Student: The target is a flavodoxin domain-containing protein from Oscillospiraceae.

Target sequence: MTKTILVAYRSHYGSSRRYAGWLAERLHCPAVEWDQVRPEALAGVQTLVLVGGVYAGCWSCASGVKKRAAQLAGKEVVACFCGLTPREEVDLNALKGQDLPSGAAAFWLPGDFDFAALGLVHKGLIRLARRDLLGVAVRRADEGELAPVLAYLQGAGAQR

Starting minibinder: DFFEELEKNPELMREFYRAVQDEYDELKDYNNPEAKRYKRILERILRILRAGFGFDPDEFRRQ

Predicted starting complex, target first:
Amino acid sequence: MTKTILVAYRSHYGSSRRYAGWLAERLHCPAVEWDQVRPEALAGVQTLVLVGGVYAGCWSCASGVKKRAAQLAGKEVVACFCGLTPREEVDLNALKGQDLPSGAAAFWLPGDFDFAALGLVHKGLIRLARRDLLGVAVRRADEGELAPVLAYLQGAGAQR
Amino acid sequence: DFFEELEKNPELMREFYRAVQDEYDELKDYNNPEAKRYKRILERILRILRAGFGFDPDEFRRQ
Repeated sequence: MTKTILVAYRSHYGSSRRYAGWLAERLHCPAVEWDQVRPEALAGVQTLVLVGGVYAGCWSCASGVKKRAAQLAGKEVVACFCGLTPREEVDLNALKGQDLPSGAAAFWLPGDFDFAALGLVHKGLIRLARRDLLGVAVRRADEGELAPVLAYLQGAGAQR
Repeated sequence: DFFEELEKNPELMREFYRAVQDEYDELKDYNNPEAKRYKRILERILRILRAGFGFDPDEFRRQ
């Protein structure tokens, strides 16, 4: 392997963690929680893959990117936005412009959702504060959705 | 009905408070319209829980 890749995730409902786990397995690299990444863990990293959910138009990894701007200088950032919005309705360019440094690569991954499987606390939170989710059909994160991300990381850029 | 279940189980009420606080903390630095609306809803819930059930805001502050 000629590049050092780190996969980091910040997950509220599990989808981002599952995608990060699948990526780390396929790339034979570590996957860590984004909030726990120390500066020394980034020192040898050439490509940082960030997987995080989008809530209320806000990407879960965004504050950590802003906080770590100095440590990320000169590194490639690859962002995976995970959420429940149908892909055809996603404004990926808006998310990129809001939360990422210029030149970062970005991908959209459909997230898990199964209201019936949630614990009582999360059901209550959704009923009180996220009524937009009450009609959403069951969906599951799908490892196959990572194909474009893997092609980007393993093939197109590295094979030159 | 949901609050009735929480009143019967203090541990669940603490979990709910923490979940609401965590969501609020995620949105704290965002100012887009959707985030502002969601923050106002979460703030209202937090105020009700603090006033009605005596939660200490500092105990649940995100680290």

Tutor: All structures and outcomes here are computed predictions, not measurements, so real binding may differ.

Student: What happens in the first step, with Y38->F in the binder?

Tutor: It scores below the starting design, which stays. In helix 3, binder Y38 rests against target A56, A129 and R130. Phenylalanine keeps the ring and lacks only the hydroxyl, yet the binder no longer gets a reliable placement on the target. The contacts don't explain why.

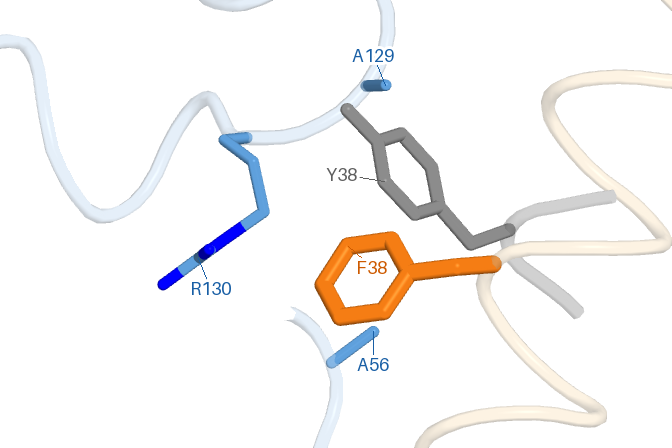
Binder Y38->F beside target A56, A129 and R130, with the old side chain gray, the new one orange and target residues blue. Dashes in these pictures mark polar contacts in a single prediction; the description keeps to bonds found in a majority of the models.

Student: How about V20->L in the binder's helix 2?

Tutor: That scores below the start and is dropped. Binder V20 only grazes target L125, and with leucine the binding arrangement is uncertain. There may be little room for a larger side chain here.

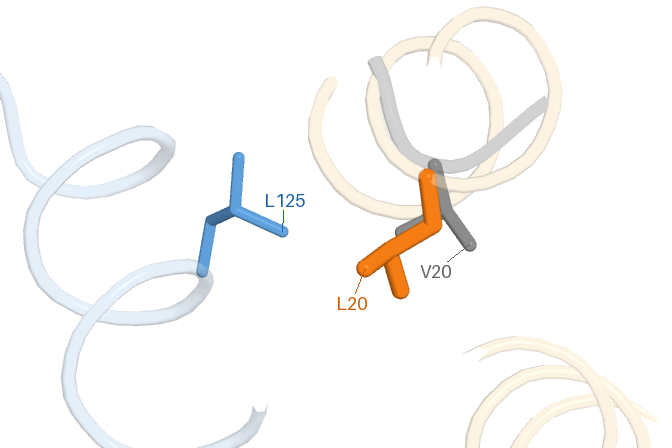
Binder V20->L near target L125.

Student: And its neighbour, A19->L?

Tutor: This scores above the start and becomes the best design so far. The small binder alanine hardly reaches target V121 and L125, whereas leucine settles against both, as well as H122. It probably fills space over this largely hydrophobic target helix. Elsewhere, binder F2 gains contact with target V121 and binder L27 with target A56, while binder N32 loses its hydrogen bond to the A56 backbone.

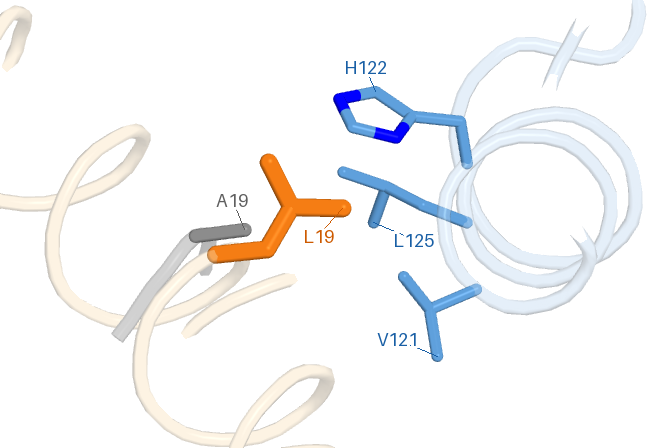
Binder A19->L with target V121, H122 and L125.

Student: What do L12->P, N32->V, E34->R and I45->V do together?

Tutor: The variant scores far below the best design so far, so none is kept. Beforehand, binder L12 skims target L120 and V121, and binder N32 skims the target loop from A56 to C58. In the binder's helix 3, E34 meets target A56 and I45 meets target L128. Afterwards, no dependable complex emerges. Proline could disrupt helix 2, but this step cannot single out a cause.

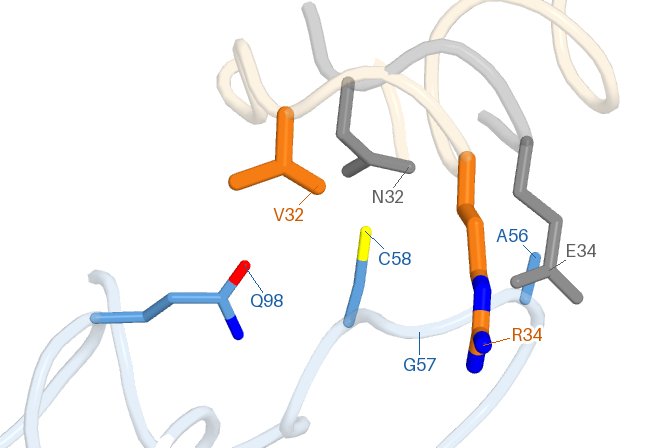
Binder E34->R and N32->V around target A56, G57, C58 and Q98.

Student: What about I41->E in the binder's helix 3?

Tutor: It scores above the best design so far and is carried forward with L19. Both isoleucine and glutamate lie against target A129, so the local contact doesn't explain the gain. Farther away, binder Y30 gains a hydrogen bond to target D99, binder N32 recovers its bond to the target's A56 backbone, and binder L27 loses contact with A56. Those shifts may contribute.

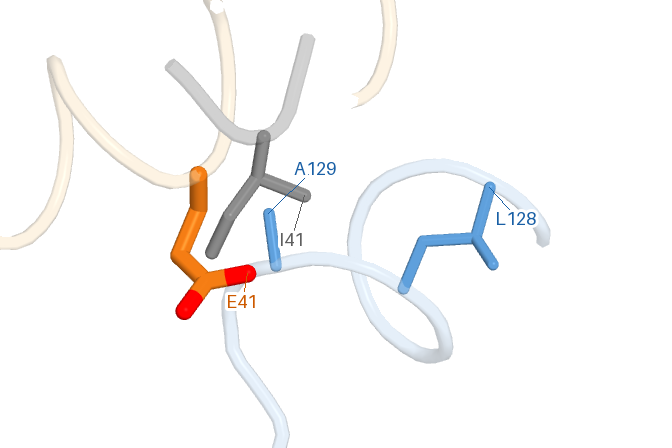
Binder I41->E next to target L128 and A129.

Student: Suppose the binder takes E23->W, L27->V, A35->Y and E41->W.

Tutor: Then it scores far below the best design so far, and the set is discarded. Before the change, binder E23 touches target L125, binder L27 touches target C58, and binder E41 touches target A129. Binder A35 just reaches target A56 and C58. The variant cannot be placed with confidence. Adding so many large rings might crowd the interface, though their separate effects are unknown.

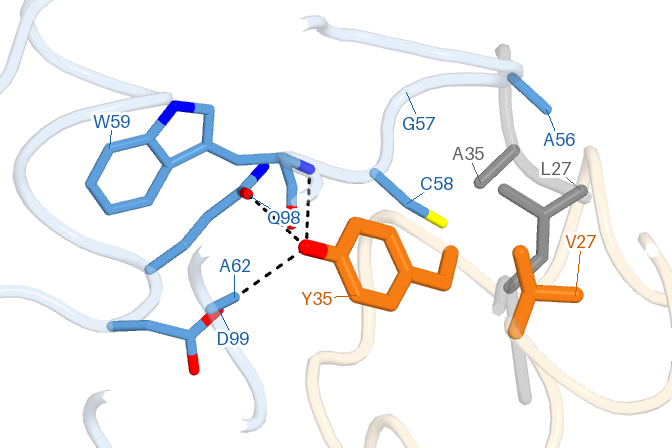
Binder A35->Y and L27->V near target A56, C58, W59, Q98 and D99.

Student: How does it fare with L19->V, V20->Y, A35->Y and Y38->I?

Tutor: This also scores far below the best design so far and is left behind. It alters binder L19, which covers target V121, H122 and L125, and binder Y38, which spans target A56, A129 and R130. It also puts tyrosines where binder V20 and A35 have only glancing contacts. The resulting geometry is uncertain, so lost packing and added bulk both remain possible explanations.

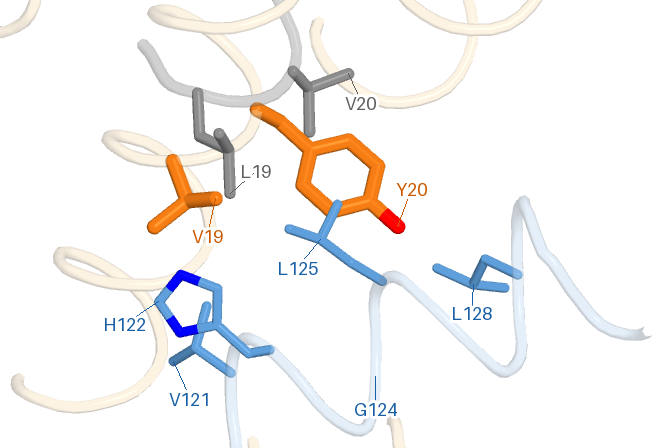
Binder L19->V and V20->Y with target V121, H122, G124, L125 and L128.

Student: What comes of E26->I in the binder's helix 2?

Tutor: It scores above the best design so far and joins L19 and E41. Glutamate forms a salt bridge with target R10. Isoleucine gives that up but nestles among target R10, H12, Y55, C58 and S60. Binder L19, D22 and E23 also gain contact with target H12. The likely lesson is that broad packing is worth more here than a charge pair, which has to compete with water.

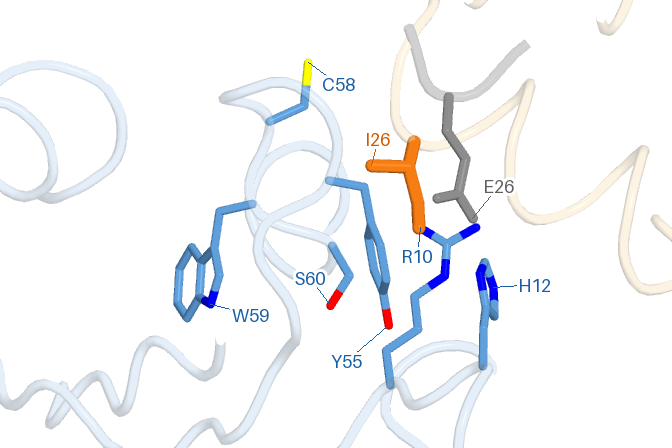
Binder E26->I among target R10, H12, Y55, C58, W59 and S60.

Student: And a step with F3->R, L6->F, V20->A and L42->M?

Tutor: The combination scores far below the best design so far and is not kept. Binder F3, in helix 1, leans on target L128, while arginine finds no lasting partner. Binder F6 makes fuller contact than leucine with target L120 and V121, as does binder M42 with target L125. Binder A20, like valine, only brushes L125. Among other shifts, binder F2 trades target V121 for R127, and binder E23 loses a hydrogen bond to target H12. Losing the F3 ring may matter, but no variant isolates it.

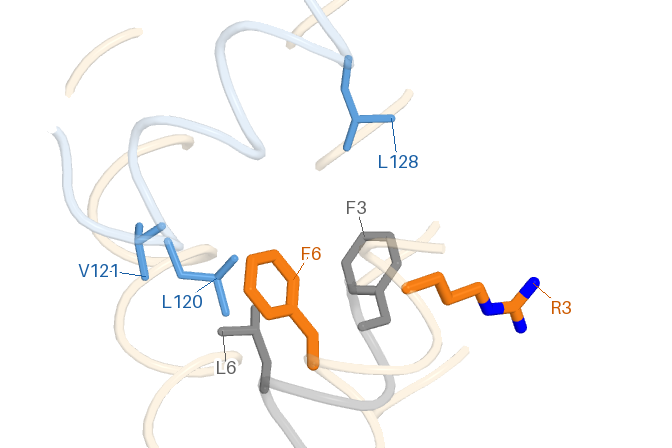
Binder L6->F and F3->R beside target L120, V121 and L128.

Student: What does L12->A do in the binder's helix 2?

Tutor: It scores about level with the best design so far, so leucine stays. Binder L12 contacts target V121, whereas alanine scarcely reaches L120 and V121. Binder F2 also loses touch with V121. These contacts seem to contribute little.

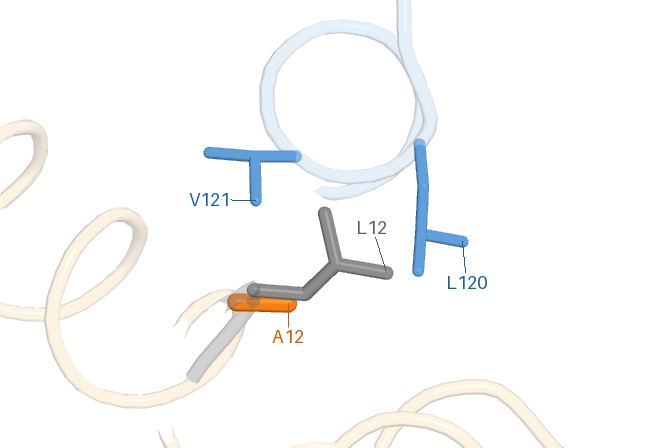
Binder L12->A near target L120 and V121.

Student: How about E23->H, farther along that helix?

Tutor: The two designs score about the same, and glutamate is retained. Binder E23 hydrogen-bonds to target H12 and lies against H12, Y55 and L125. Histidine keeps that packing and adds target Y13, but lacks the bond. Binder D22 and I26 also lose contact with target H12, and binder Y30 loses its bond to the target's W59 backbone. Gains and losses may cancel.

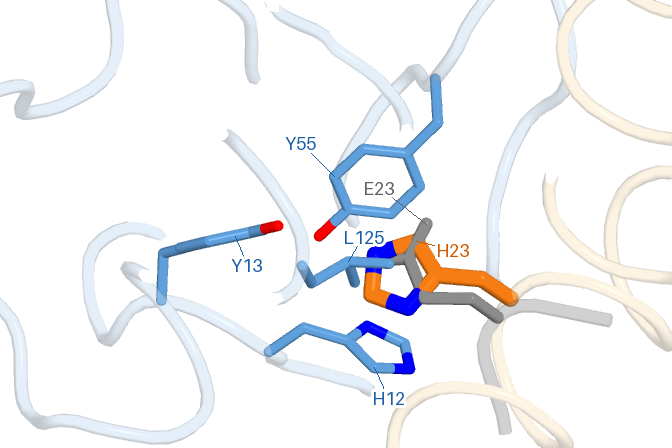
Binder E23->H with target H12, Y13, Y55 and L125.

Student: What follows from L19->N, E23->Y, Y30->W and N32->V?

Tutor: That variant scores far below the best design so far and is set aside. Binder L19 and E23 both contact target H12 and L125, among others. In the binder's loop, Y30 hydrogen-bonds to target D99 and the W59 backbone, and N32 to the target's A56 backbone. No trustworthy arrangement is predicted after the mutations. A polar residue at 19 or disrupted loop bonds could each be costly.

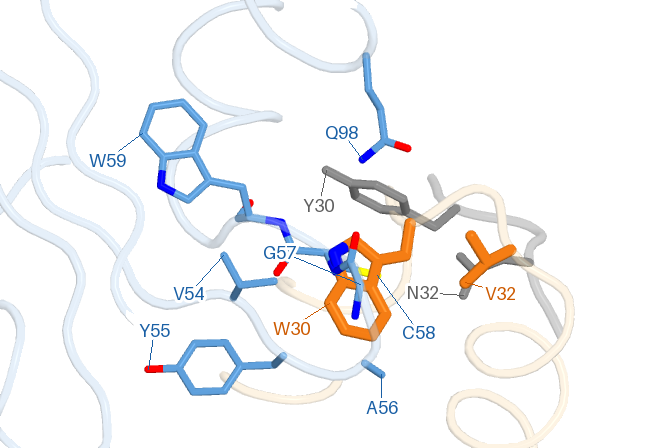
Binder Y30->W and N32->V, overlaid on the earlier design's pose, near target A56, G57, C58, W59 and Q98.

Student: What about F16->R in the binder's helix 2?

Tutor: On its own it scores far below the best design so far, so phenylalanine remains. Binder F16 sits against target V121 and L125, and with arginine the model cannot settle on a complex. This nonpolar patch probably offers nothing to compensate for burying a charge and losing the ring.

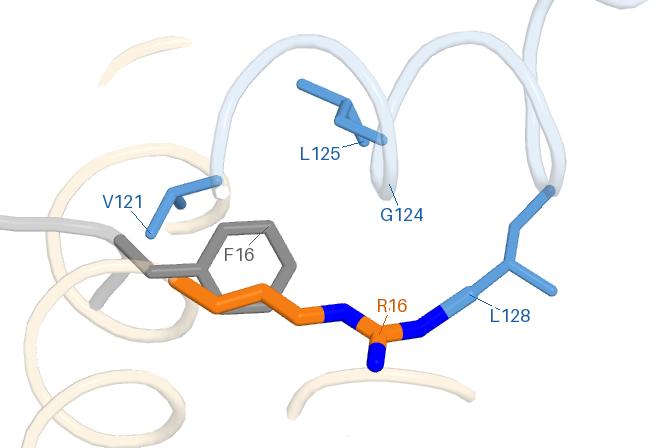
Binder F16->R beside target V121, G124, L125 and L128.

Student: And L19->A in the binder?

Tutor: The reversal scores below the best design so far, and leucine is kept. Binder L19 reaches target H12, V121, H122 and L125, while alanine loses H12 and only grazes the rest. Binder E23 gains a salt bridge to target R130 and binder Y38 a hydrogen bond to target D132, but these apparently don't make up for the lost packing.

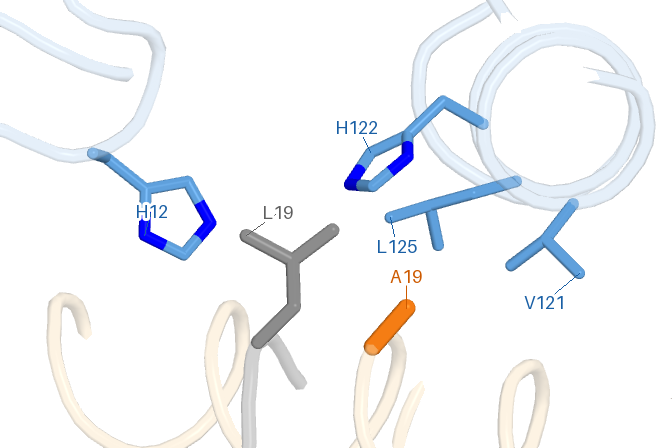
Binder L19->A with target H12, V121, H122 and L125.

Student: How do E11->D, E23->H, L27->V and Y38->F turn out?

Tutor: Together they score above the best design so far, and all are carried forward. Binder position 11 has no stable target contact either way. Binder H23 keeps the packing with target H12, Y55 and L125, adds Y13, and hydrogen-bonds to Y13 where glutamate bonds to H12. Binder V27 still meets target C58, and binder F38 still meets target A56, A129 and R130. Binder I26 loses target H12, and binder Y30 its bond to target W59.

No single mutation earns the credit. Alone, E23->H scores level and Y38->F scores below the start, so their effects appear to depend on the surrounding sequence.

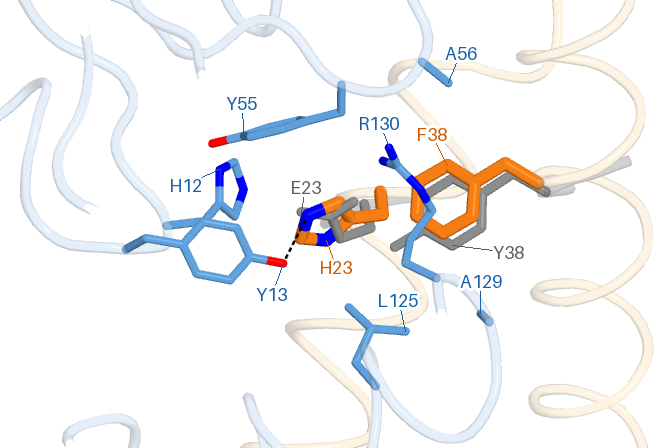
Binder E23->H and Y38->F with target H12, Y13, Y55, A56, L125, A129 and R130.

Student: What happens with L6->W in the binder's helix 1?

Tutor: It scores below the best design so far and is dropped. Binder L6 lightly touches target L120 and V121, while tryptophan presses against both and G124. Binder F16 gains target G124, and binder L12 loses target V121. The contacts don't clearly explain the decline, though the large ring may displace its neighbours.

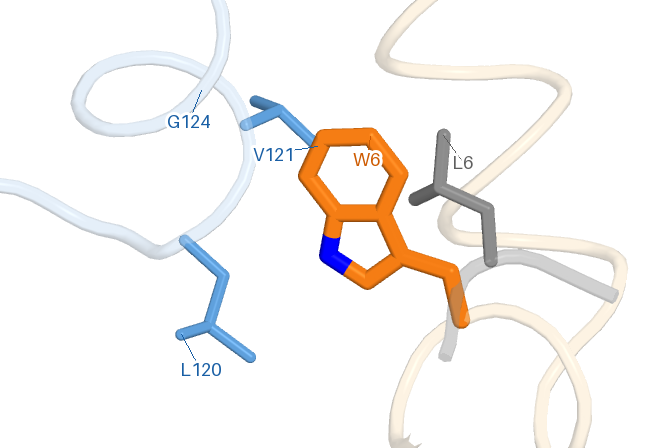
Binder L6->W near target L120, V121 and G124.

Student: Which design is best overall?

Tutor: The one carrying E11->D, A19->L, E23->H, E26->I, L27->V, Y38->F and I41->E. It scores far above the start, and its interface is predicted with confidence.

Final sequence: DFFEELEKNPDLMREFYRLVQDHYDIVKDYNNPEAKRFKRELERILRILRAGFGFDPDEFRRQ

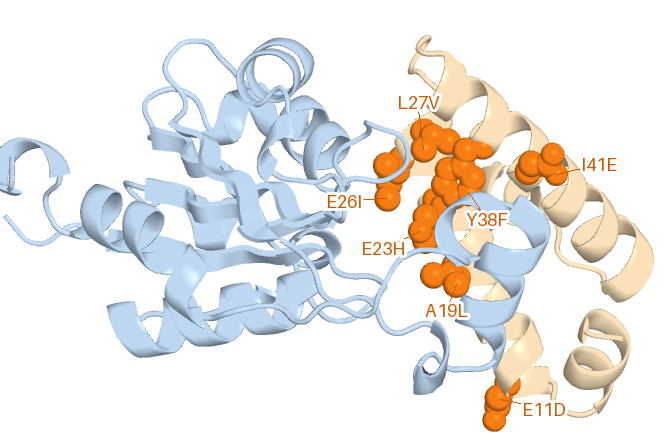
The final complex, with the target pale blue, the binder pale orange and side chains that differ from the start as orange spheres.

Student: So what does this target want from a binder?

Tutor: The predictions favor hydrophobic cover for the target helix bearing L120, V121, L125 and L128. An aromatic at binder position 16 and leucine at 19 have the clearest support, with binder F2, F3 and I45 extending the surface.

Around target R10, Y55 and C58, they favor isoleucine over glutamate at binder position 26. Polar rings supply hydrogen bonds nearby, from binder H23 to target Y13 and from binder Y30 to target D99. A ring at binder position 38 spans target A56, A129 and R130, with the choice of tyrosine or phenylalanine seemingly dependent on context. Glutamate is preferred to isoleucine at binder position 41, for unclear reasons.

In the binder, the predictions argue against arginine at 16, shrinking 19, and extra bulk at 6 or 20. A larger side chain appears to help only where there is space for it to fill.